# Editing a minibinder against a DUF721 domain-containing protein

The target is a DUF721 domain-containing protein from Desulfatirhabdium butyrativorans.

Target sequence: MAEPVSIGSLIDRFMRDCRREPPTLLARICECWPQIVGEEAALEAKPSAIKGGLLLVHVSSPVWVHHLHFQKQDILERIQQTAGTLAALKDIKFKIGPV

Starting binder: SREEIKILIKFVNGKIERRYKRLKKKLDESDDFSEEEKYDKPYNIHKKLKEKLQKVKEDIESLSYETLTNRLKGIVFDIMEVEEVYLN

Predicted structure:
Amino acid sequence: MAEPVSIGSLIDRFMRDCRREPPTLLARICECWPQIVGEEAALEAKPSAIKGGLLLVHVSSPVWVHHLHFQKQDILERIQQTAGTLAALKDIKFKIGPV
Amino acid sequence: SREEIKILIKFVNGKIERRYKRLKKKLDESDDFSEEEKYDKPYNIHKKLKEKLQKVKEDIESLSYETLTNRLKGIVFDIMEVEEVYLN
């Protein structure tokens, strides 16, 4: 005994399931952040936003900005491997801000 | 059912094509991307999404309804990621 499902009802349920499930890319990066930058760096920096292909990272001090900037390409590669992104980030911007 | 999966495949294909057009338009309008990026990035994203959808089509008779729908949801998640990164 199978009840027919309208095309509209099927698509609506499918999309509801999609909207409830995955954390955003930013959230996934935040979840893996200590693995990406290391435990010590994760205390001094946090991802804040993604816009226009850029990841904005707030950092606690200029020394940490310099340190993380020097590692930028490694961090981008680890984000791709750890968060499993299809839409590759273009770049990371490190700036002093709330951590 | 297999018929429900075919309906969802067609729906997801439509989302892929609409997002390709929007991504290309967004990048073409932006001053922040090189000409290489404006061409290659939409093309490579579109290709990866279409490849994933093709795998679902190829496996429609051999995988469970749940596995097939989860793969289709994964493609929609990828589209939402493109939206988050480039279209907001």
């Amino acid at each position: 005994m199978a009840e027919p499902v309208s095309i509209g009802s099927l698509i609506d349920r499918f999309m509801r399931d999609c909207r409830r499930e995955p954390p955003t890319l930013l959230a996934r990066i935040c979840e893996c952040w200590p693995q990406i930058v290391g435990e010590e760096a994760a205390l001094e920096a946090k991802p804040s936003a993604i816009k226009g292909g850029l990841l904005l990272v707030h950092v606690s001090s200029p020394v940490w900005v310099h340190h993380l900037h020097f590692q930028k390409q490694d961090i981008l590669e680890r984000i791709q491997q750890t968060a499993g992104t299809l839409a590759a980030l273009k770049d990371i911007k490190f700036k002093i801000g709330p951590v | 059912s297999r018929e429900e999966i075919k309906i969802l495949i067609k729906f997801v294909n439509g989302k892929i094509e609409r997002r390709y057009k929007r991504l290309k338009k967004k990048l073409d309008e932006s001053d922040d991307f090189s000409e290489e990026e404006k061409y290659d990035k939409p093309y490579n994203i579109h290709k990866k999404l279409k490849e994933k959808l093709q795998k679902v089509k190829e496996d429609i008779e051999s995988l469970s309804y749940e596995t097939l729908t989860n793969r289709l949801k994964g493609i929609v998640f990828d589209i939402m990621e493109v939206e988050e990164v480039y279209l907001n």

All structures here are computed, and every binding outcome is a prediction drawn from them, not a measurement.

## D32F/L72H/F77L

Is D32F/L72H/F77L likely to hurt the interaction?

Prediction: Yes, badly, compared with the starting design, our first reference. There, binder D32 makes a backbone hydrogen bond to target K90, L72 rests on target F14, and F77 covers target C18, E21 and P22. The mutant cannot be placed reliably, so blame cannot be assigned.

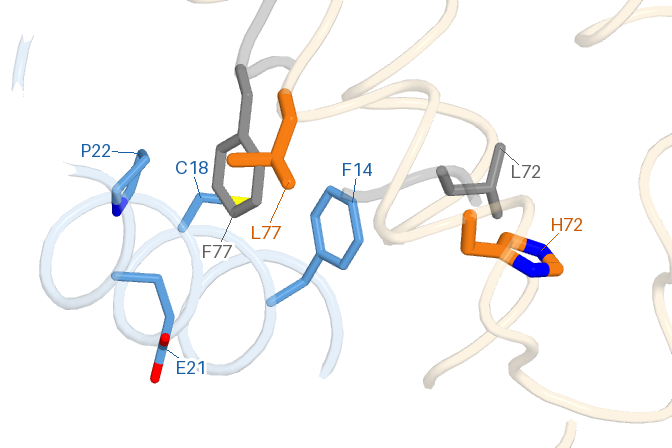
F77L and L72H overlaid on the reference pose near target F14, C18, E21 and P22, with old side chains gray, new ones orange and target residues blue. In every panel, a dashed line is a polar contact in that particular model; the description keeps to bonds found in a majority of the models.

## F33D

Does F33D disrupt association?

Prediction: Yes, severely, leaving no dependable pose. The binder's loop residue F33 lies against target K90. Aspartate might seem a natural partner for lysine, but the ring's nonpolar surface apparently matters more.

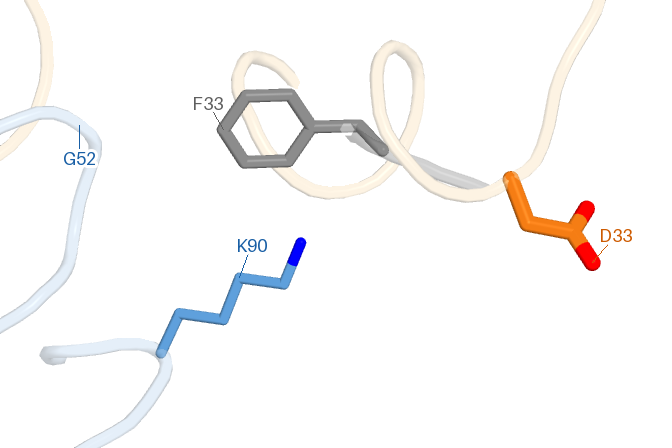
F33D overlaid on the reference pose, with target G52 and K90.

## E4Y

Is E4Y favourable for binding?

Prediction: Neutral. In the binder's first helix, E4 touches target L10. Tyrosine also reaches target V5, but without a clear benefit, so the reference stays.

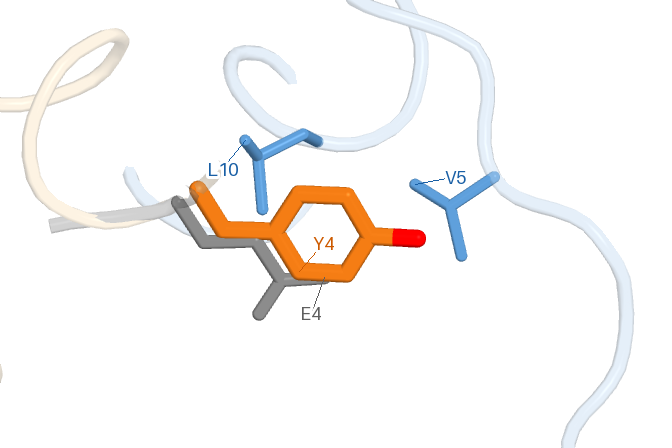
E4Y beside target V5 and L10.

## L8F/M80I

Is binding lost with L8F/M80I?

Prediction: Yes, it declines sharply. Binder F8 keeps leucine's contacts with target L10 and F14 and adds I11, but neighbouring I7 and K15 lose hold of target L10 and M15. In the third helix, I80 gives up methionine's contact with target C18. Either edit could be responsible.

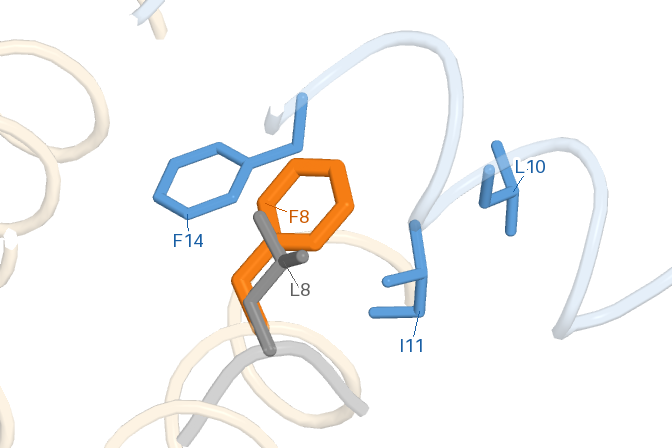
L8F among target L10, I11 and F14.

## T69Y/F77V/E81D

True or false: T69Y/F77V/E81D changes binding very little.

Prediction: False; binding improves, and this mutant becomes the reference. All three edits lie in the binder's third helix. Where T69 only grazed target F14, tyrosine packs against F14 and D17 and hydrogen-bonds to D17. V77 gives up the old ring's contacts. D81 keeps the salt bridge to target R28, trading hydrogen bonds to the L86 and A87 backbone for one to T85. Tyrosine's reach is a plausible benefit, but the edits are not tested separately.

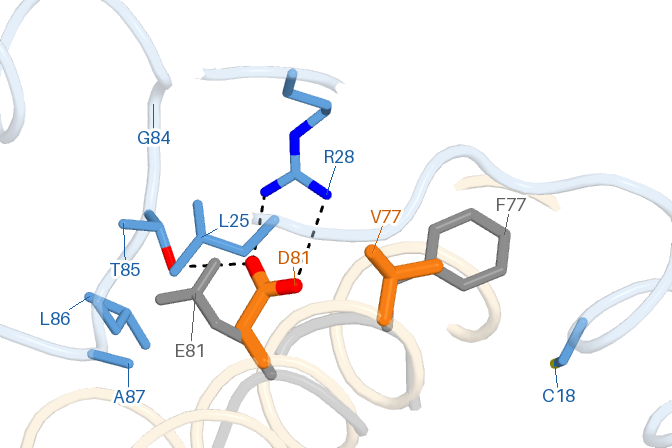
E81D and F77V near target C18, L25, R28 and T85.

## L8M/F11L/M80Q

Is L8M/F11L/M80Q likely to hurt the interaction?

Prediction: Yes, badly. Binder F11 spans target I11, F14 and M15, whereas leucine only brushes M15. M8 trades target L10 for I11, Q80 settles against target P22, and binder I7 loses its contacts. Thinner hydrophobic packing along the first helix is a likely cause.

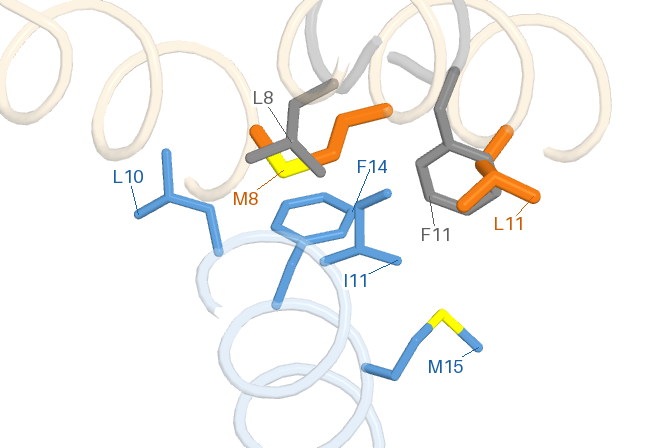
L8M and F11L facing target L10, I11, F14 and M15.

## I7V/D78W/V85F

Does I7V/D78W/V85F disrupt association?

Prediction: Yes, severely, and no trustworthy pose emerges. In the reference, binder I7 meets target I7 and L10, and D78 meets target L86. V85 nestles among target I50, G53, A87 and L89, forming backbone hydrogen bonds with G52 and G53. A ring could crowd that site, though the other edits may contribute.

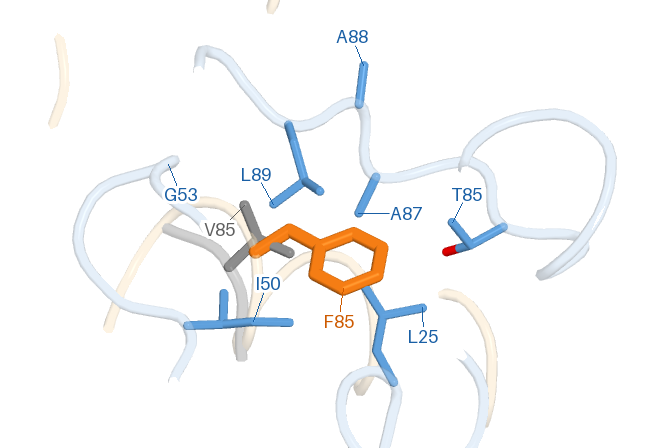
V85F overlaid on the reference pose, among target I50, G53, A87 and L89.

## E4Y/E29K

Is E4Y/E29K favourable for binding?

Prediction: Yes, and both edits enter the reference. Binder Y4 touches target V5 and L10, as E4 already does in this background. Position 29, also in the first helix, has no lasting target contact either way. The pair makes the binder more positive, but the contacts do not explain the gain.

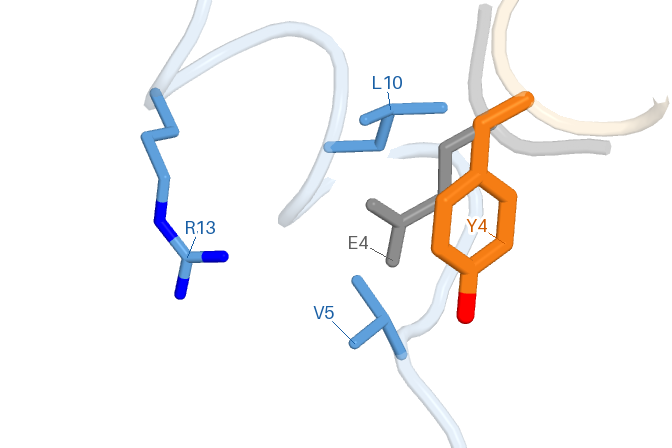
E4Y with target V5, L10 and R13.

## V76L/V85W

Is binding lost with V76L/V85W?

Prediction: Yes, it falls steeply, with no reliable pose. Binder V76 sits against target F14, M15 and C18, and V85 occupies the site by target I50. Both edits enlarge well-surrounded side chains, suggesting crowding at one or both.

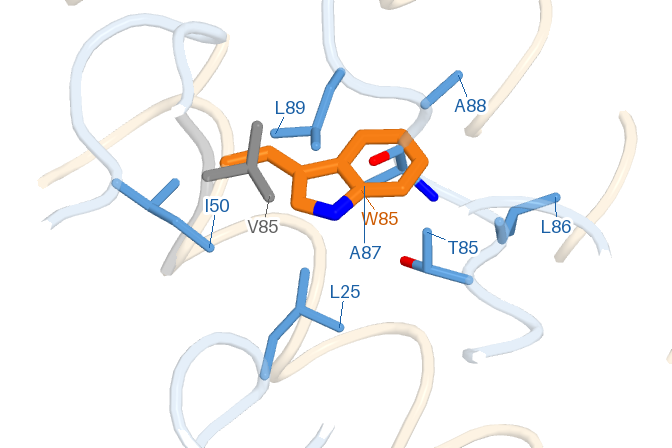
V85W overlaid on the reference pose, near target L25, I50, A87 and L89.

## Y86F

True or false: Y86F changes binding very little.

Prediction: True. The binder's ring still rests on target G53, while the hydrogen bond to target A88's backbone disappears. The hydroxyl therefore looks dispensable. The reference keeps tyrosine.

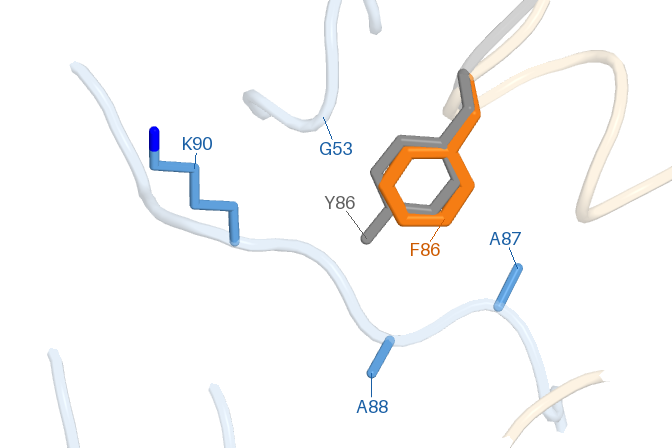
Y86F near target G53, A87, A88 and K90.

## V12R/Y69V

Is V12R/Y69V likely to hurt the interaction?

Prediction: Yes, badly. Binder V12 touches target F14, but arginine finds no stable partner. V69 still reaches F14 but loses tyrosine's packing and hydrogen bond with target D17. Binder F11 also slips off F14, suggesting that the cluster around this ring loosens.

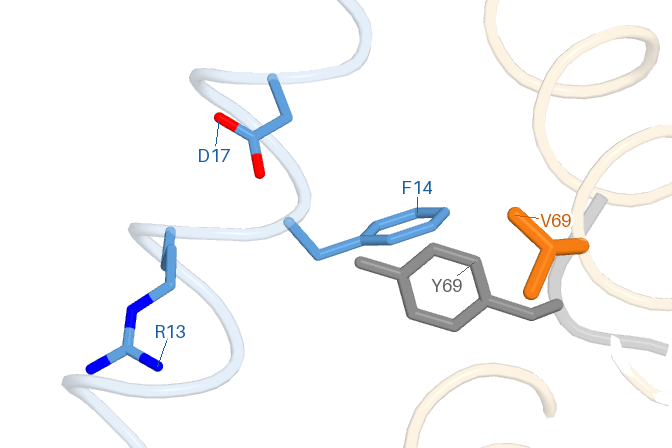
Y69V beside target R13, F14 and D17.

## V77M/V85T

Does V77M/V85T disrupt association?

Prediction: Yes, association weakens. Binder M77 loses valine's contact with target R20. T85 retains the backbone hydrogen bonds and target I50, but stops packing against G53, A87 and L89. Threonine is close to valine in shape, so its polarity may suit this greasy site poorly.

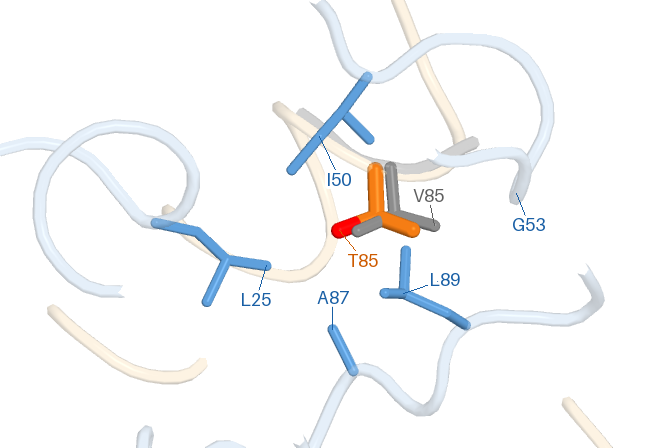
V85T among target L25, I50, G53, A87 and L89.

## R2K

Is R2K favourable for binding?

Prediction: Yes, and it joins the reference. Neither residue at this spot near the binder's N terminus touches the target consistently, and the charge is unchanged. The contacts offer no explanation.

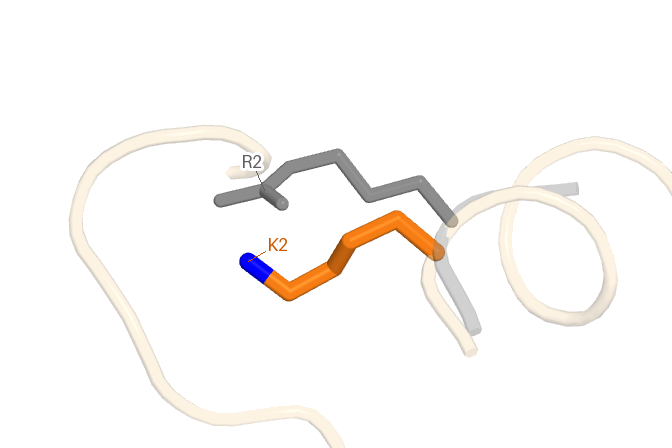
R2K, with no target residue close enough to draw.

## F33Q

Is binding lost with F33Q?

Prediction: Yes, it drops sharply. Glutamine fails to replace the ring against target K90, and binder D32 and E37 lose their hydrogen bond and salt bridge to that lysine. Together with F33D, this suggests that phenylalanine holds the loop in place for its polar neighbours.

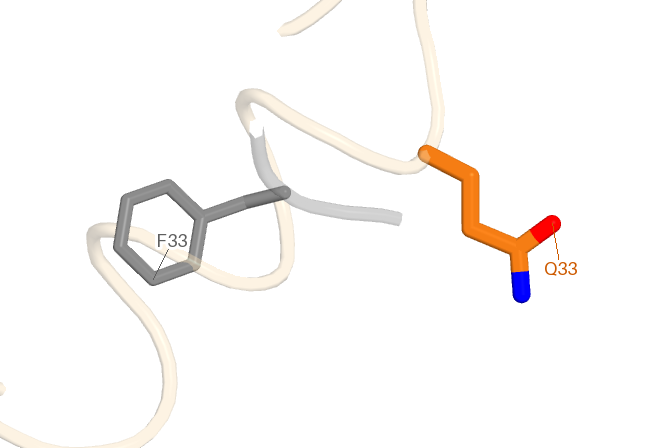
F33Q with the old binder overlaid on the new pose and no target residue near enough to show.

## K52L/Y86L

True or false: K52L/Y86L changes binding very little.

Prediction: False; it deteriorates greatly. In the binder's second helix, K52 only skims target L86, and leucine makes no lasting contact. At binder position 86, leucine touches target A87 instead of G53 and lacks the A88 hydrogen bond. Since Y86F is tolerated, the missing ring may matter, although K52L could too.

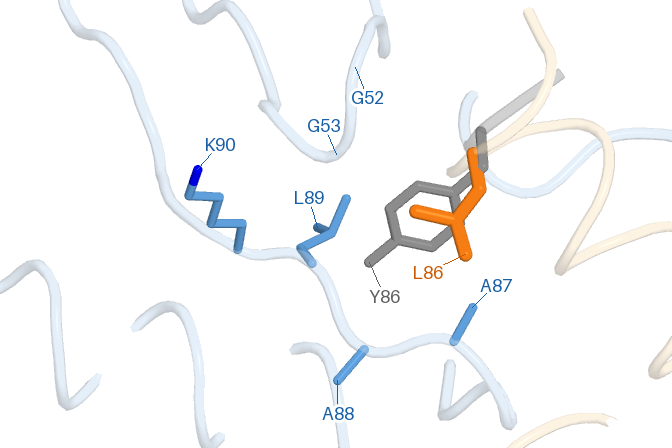
Y86L near target G52, G53, A87 and A88.

## F33A/M80K

Is F33A/M80K likely to hurt the interaction?

Prediction: Yes, badly. Binder A33 leaves target K90, and D32's hydrogen bond goes too, echoing F33Q. Binder M80 packs against target C18 and R20, while lysine only grazes C18 and R19. Its positive charge may be unwelcome beside these arginines.

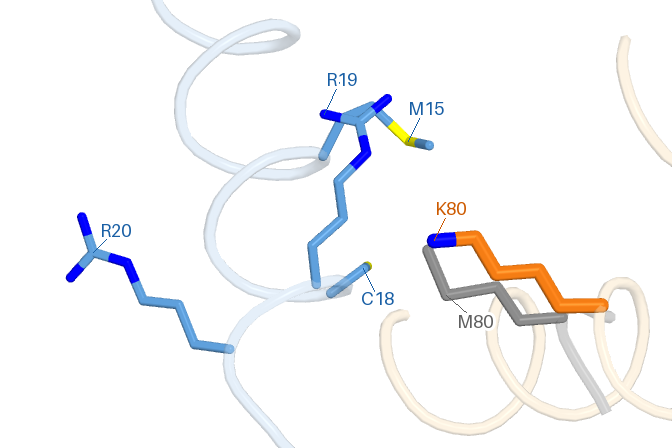
M80K near target M15, C18, R19 and R20.

## M80F

Does M80F disrupt association?

Prediction: Yes, association weakens. The ring touches target M15, C18 and R19 but abandons R20. Binder V77 also loses R20, as does D81's salt bridge. Flexible methionine seems better at keeping that arginine engaged.

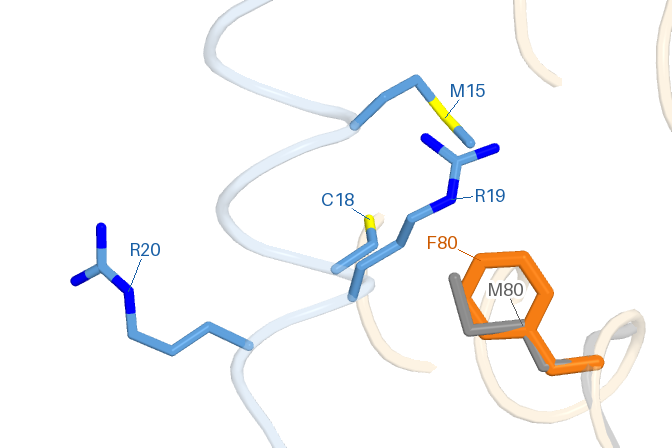
M80F against target M15, C18, R19 and R20.

## V76F/D81T

Is V76F/D81T favourable for binding?

Prediction: No, strongly unfavourable. Binder F76 has the same partners as valine, though its bulk may strain the fit. Uncharged T81 still touches target L25 but loses the salt bridges to R20 and R28 and the hydrogen bond to T85, a likely part of the cost.

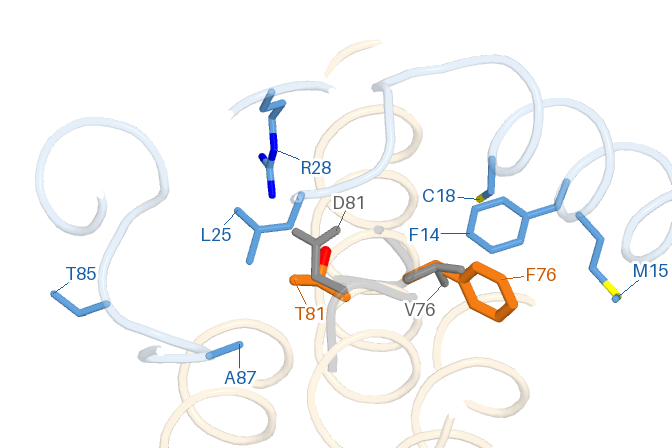
D81T and V76F with target F14, M15, C18, L25, R28 and T85.

## K41I/D81E/V85I

Is binding lost with K41I/D81E/V85I?

Prediction: Yes, it declines. Binder I41, in the second helix, drops lysine's faint contact with target A88. E81 bridges to target R28 but no longer R20. I85 keeps the backbone hydrogen bonds and gains target L25, yet loses G53 and L89. Even slightly larger side chains may disturb this region.

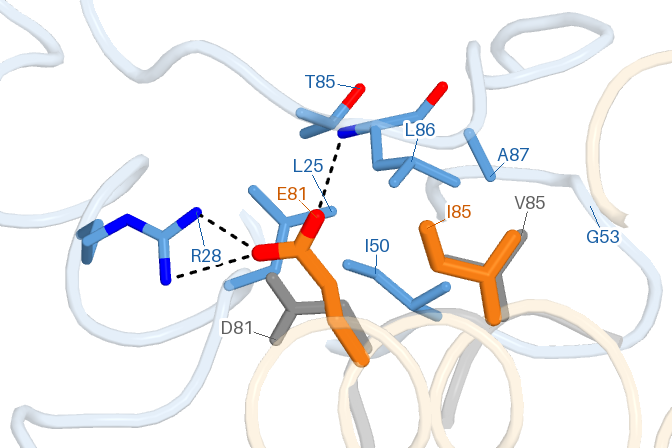
V85I and D81E near target L25, R28, I50, G53 and A87.

## What this target wants

The best design carries R2K/E4Y/E29K/T69Y/F77V/E81D. It is predicted to bind far better than the start, with a confidently modelled interface.

Final binder: SKEYIKILIKFVNGKIERRYKRLKKKLDKSDDFSEEEKYDKPYNIHKKLKEKLQKVKEDIESLSYETLYNRLKGIVVDIMDVEEVYLN

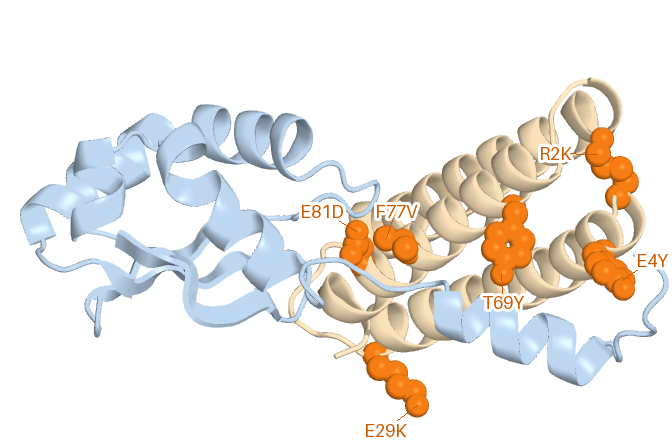
The final complex, with the target pale blue, the binder pale orange and side chains that differ from the start as orange spheres.

The predictions favor hydrophobic cover over target L10, I11, F14 and M15, supplied by binder I7, L8, F11, V12, L72 and V76. Beside it, Y69 adds a ring and a hydrogen bond to target D17. Mutants that shrink F11, enlarge V76 or charge V12 fare poorly, though always alongside other edits.

Near target R20 and R28, the predictions favor flexible methionine at binder position 80 and a short acid at 81, with E84 also pairing with R20. Position 85 appears to need a small nonpolar side chain, with valine preferred, while its backbone bonds to target G52 and G53. Position 86 accepts tyrosine or phenylalanine.

The clearest single-edit lesson is to keep binder F33 against target K90, supported by D32 and E37. The models argue against polar replacements at 33 and a ring at 80 and, less directly, against bulk at 85 or losing the charge at 81.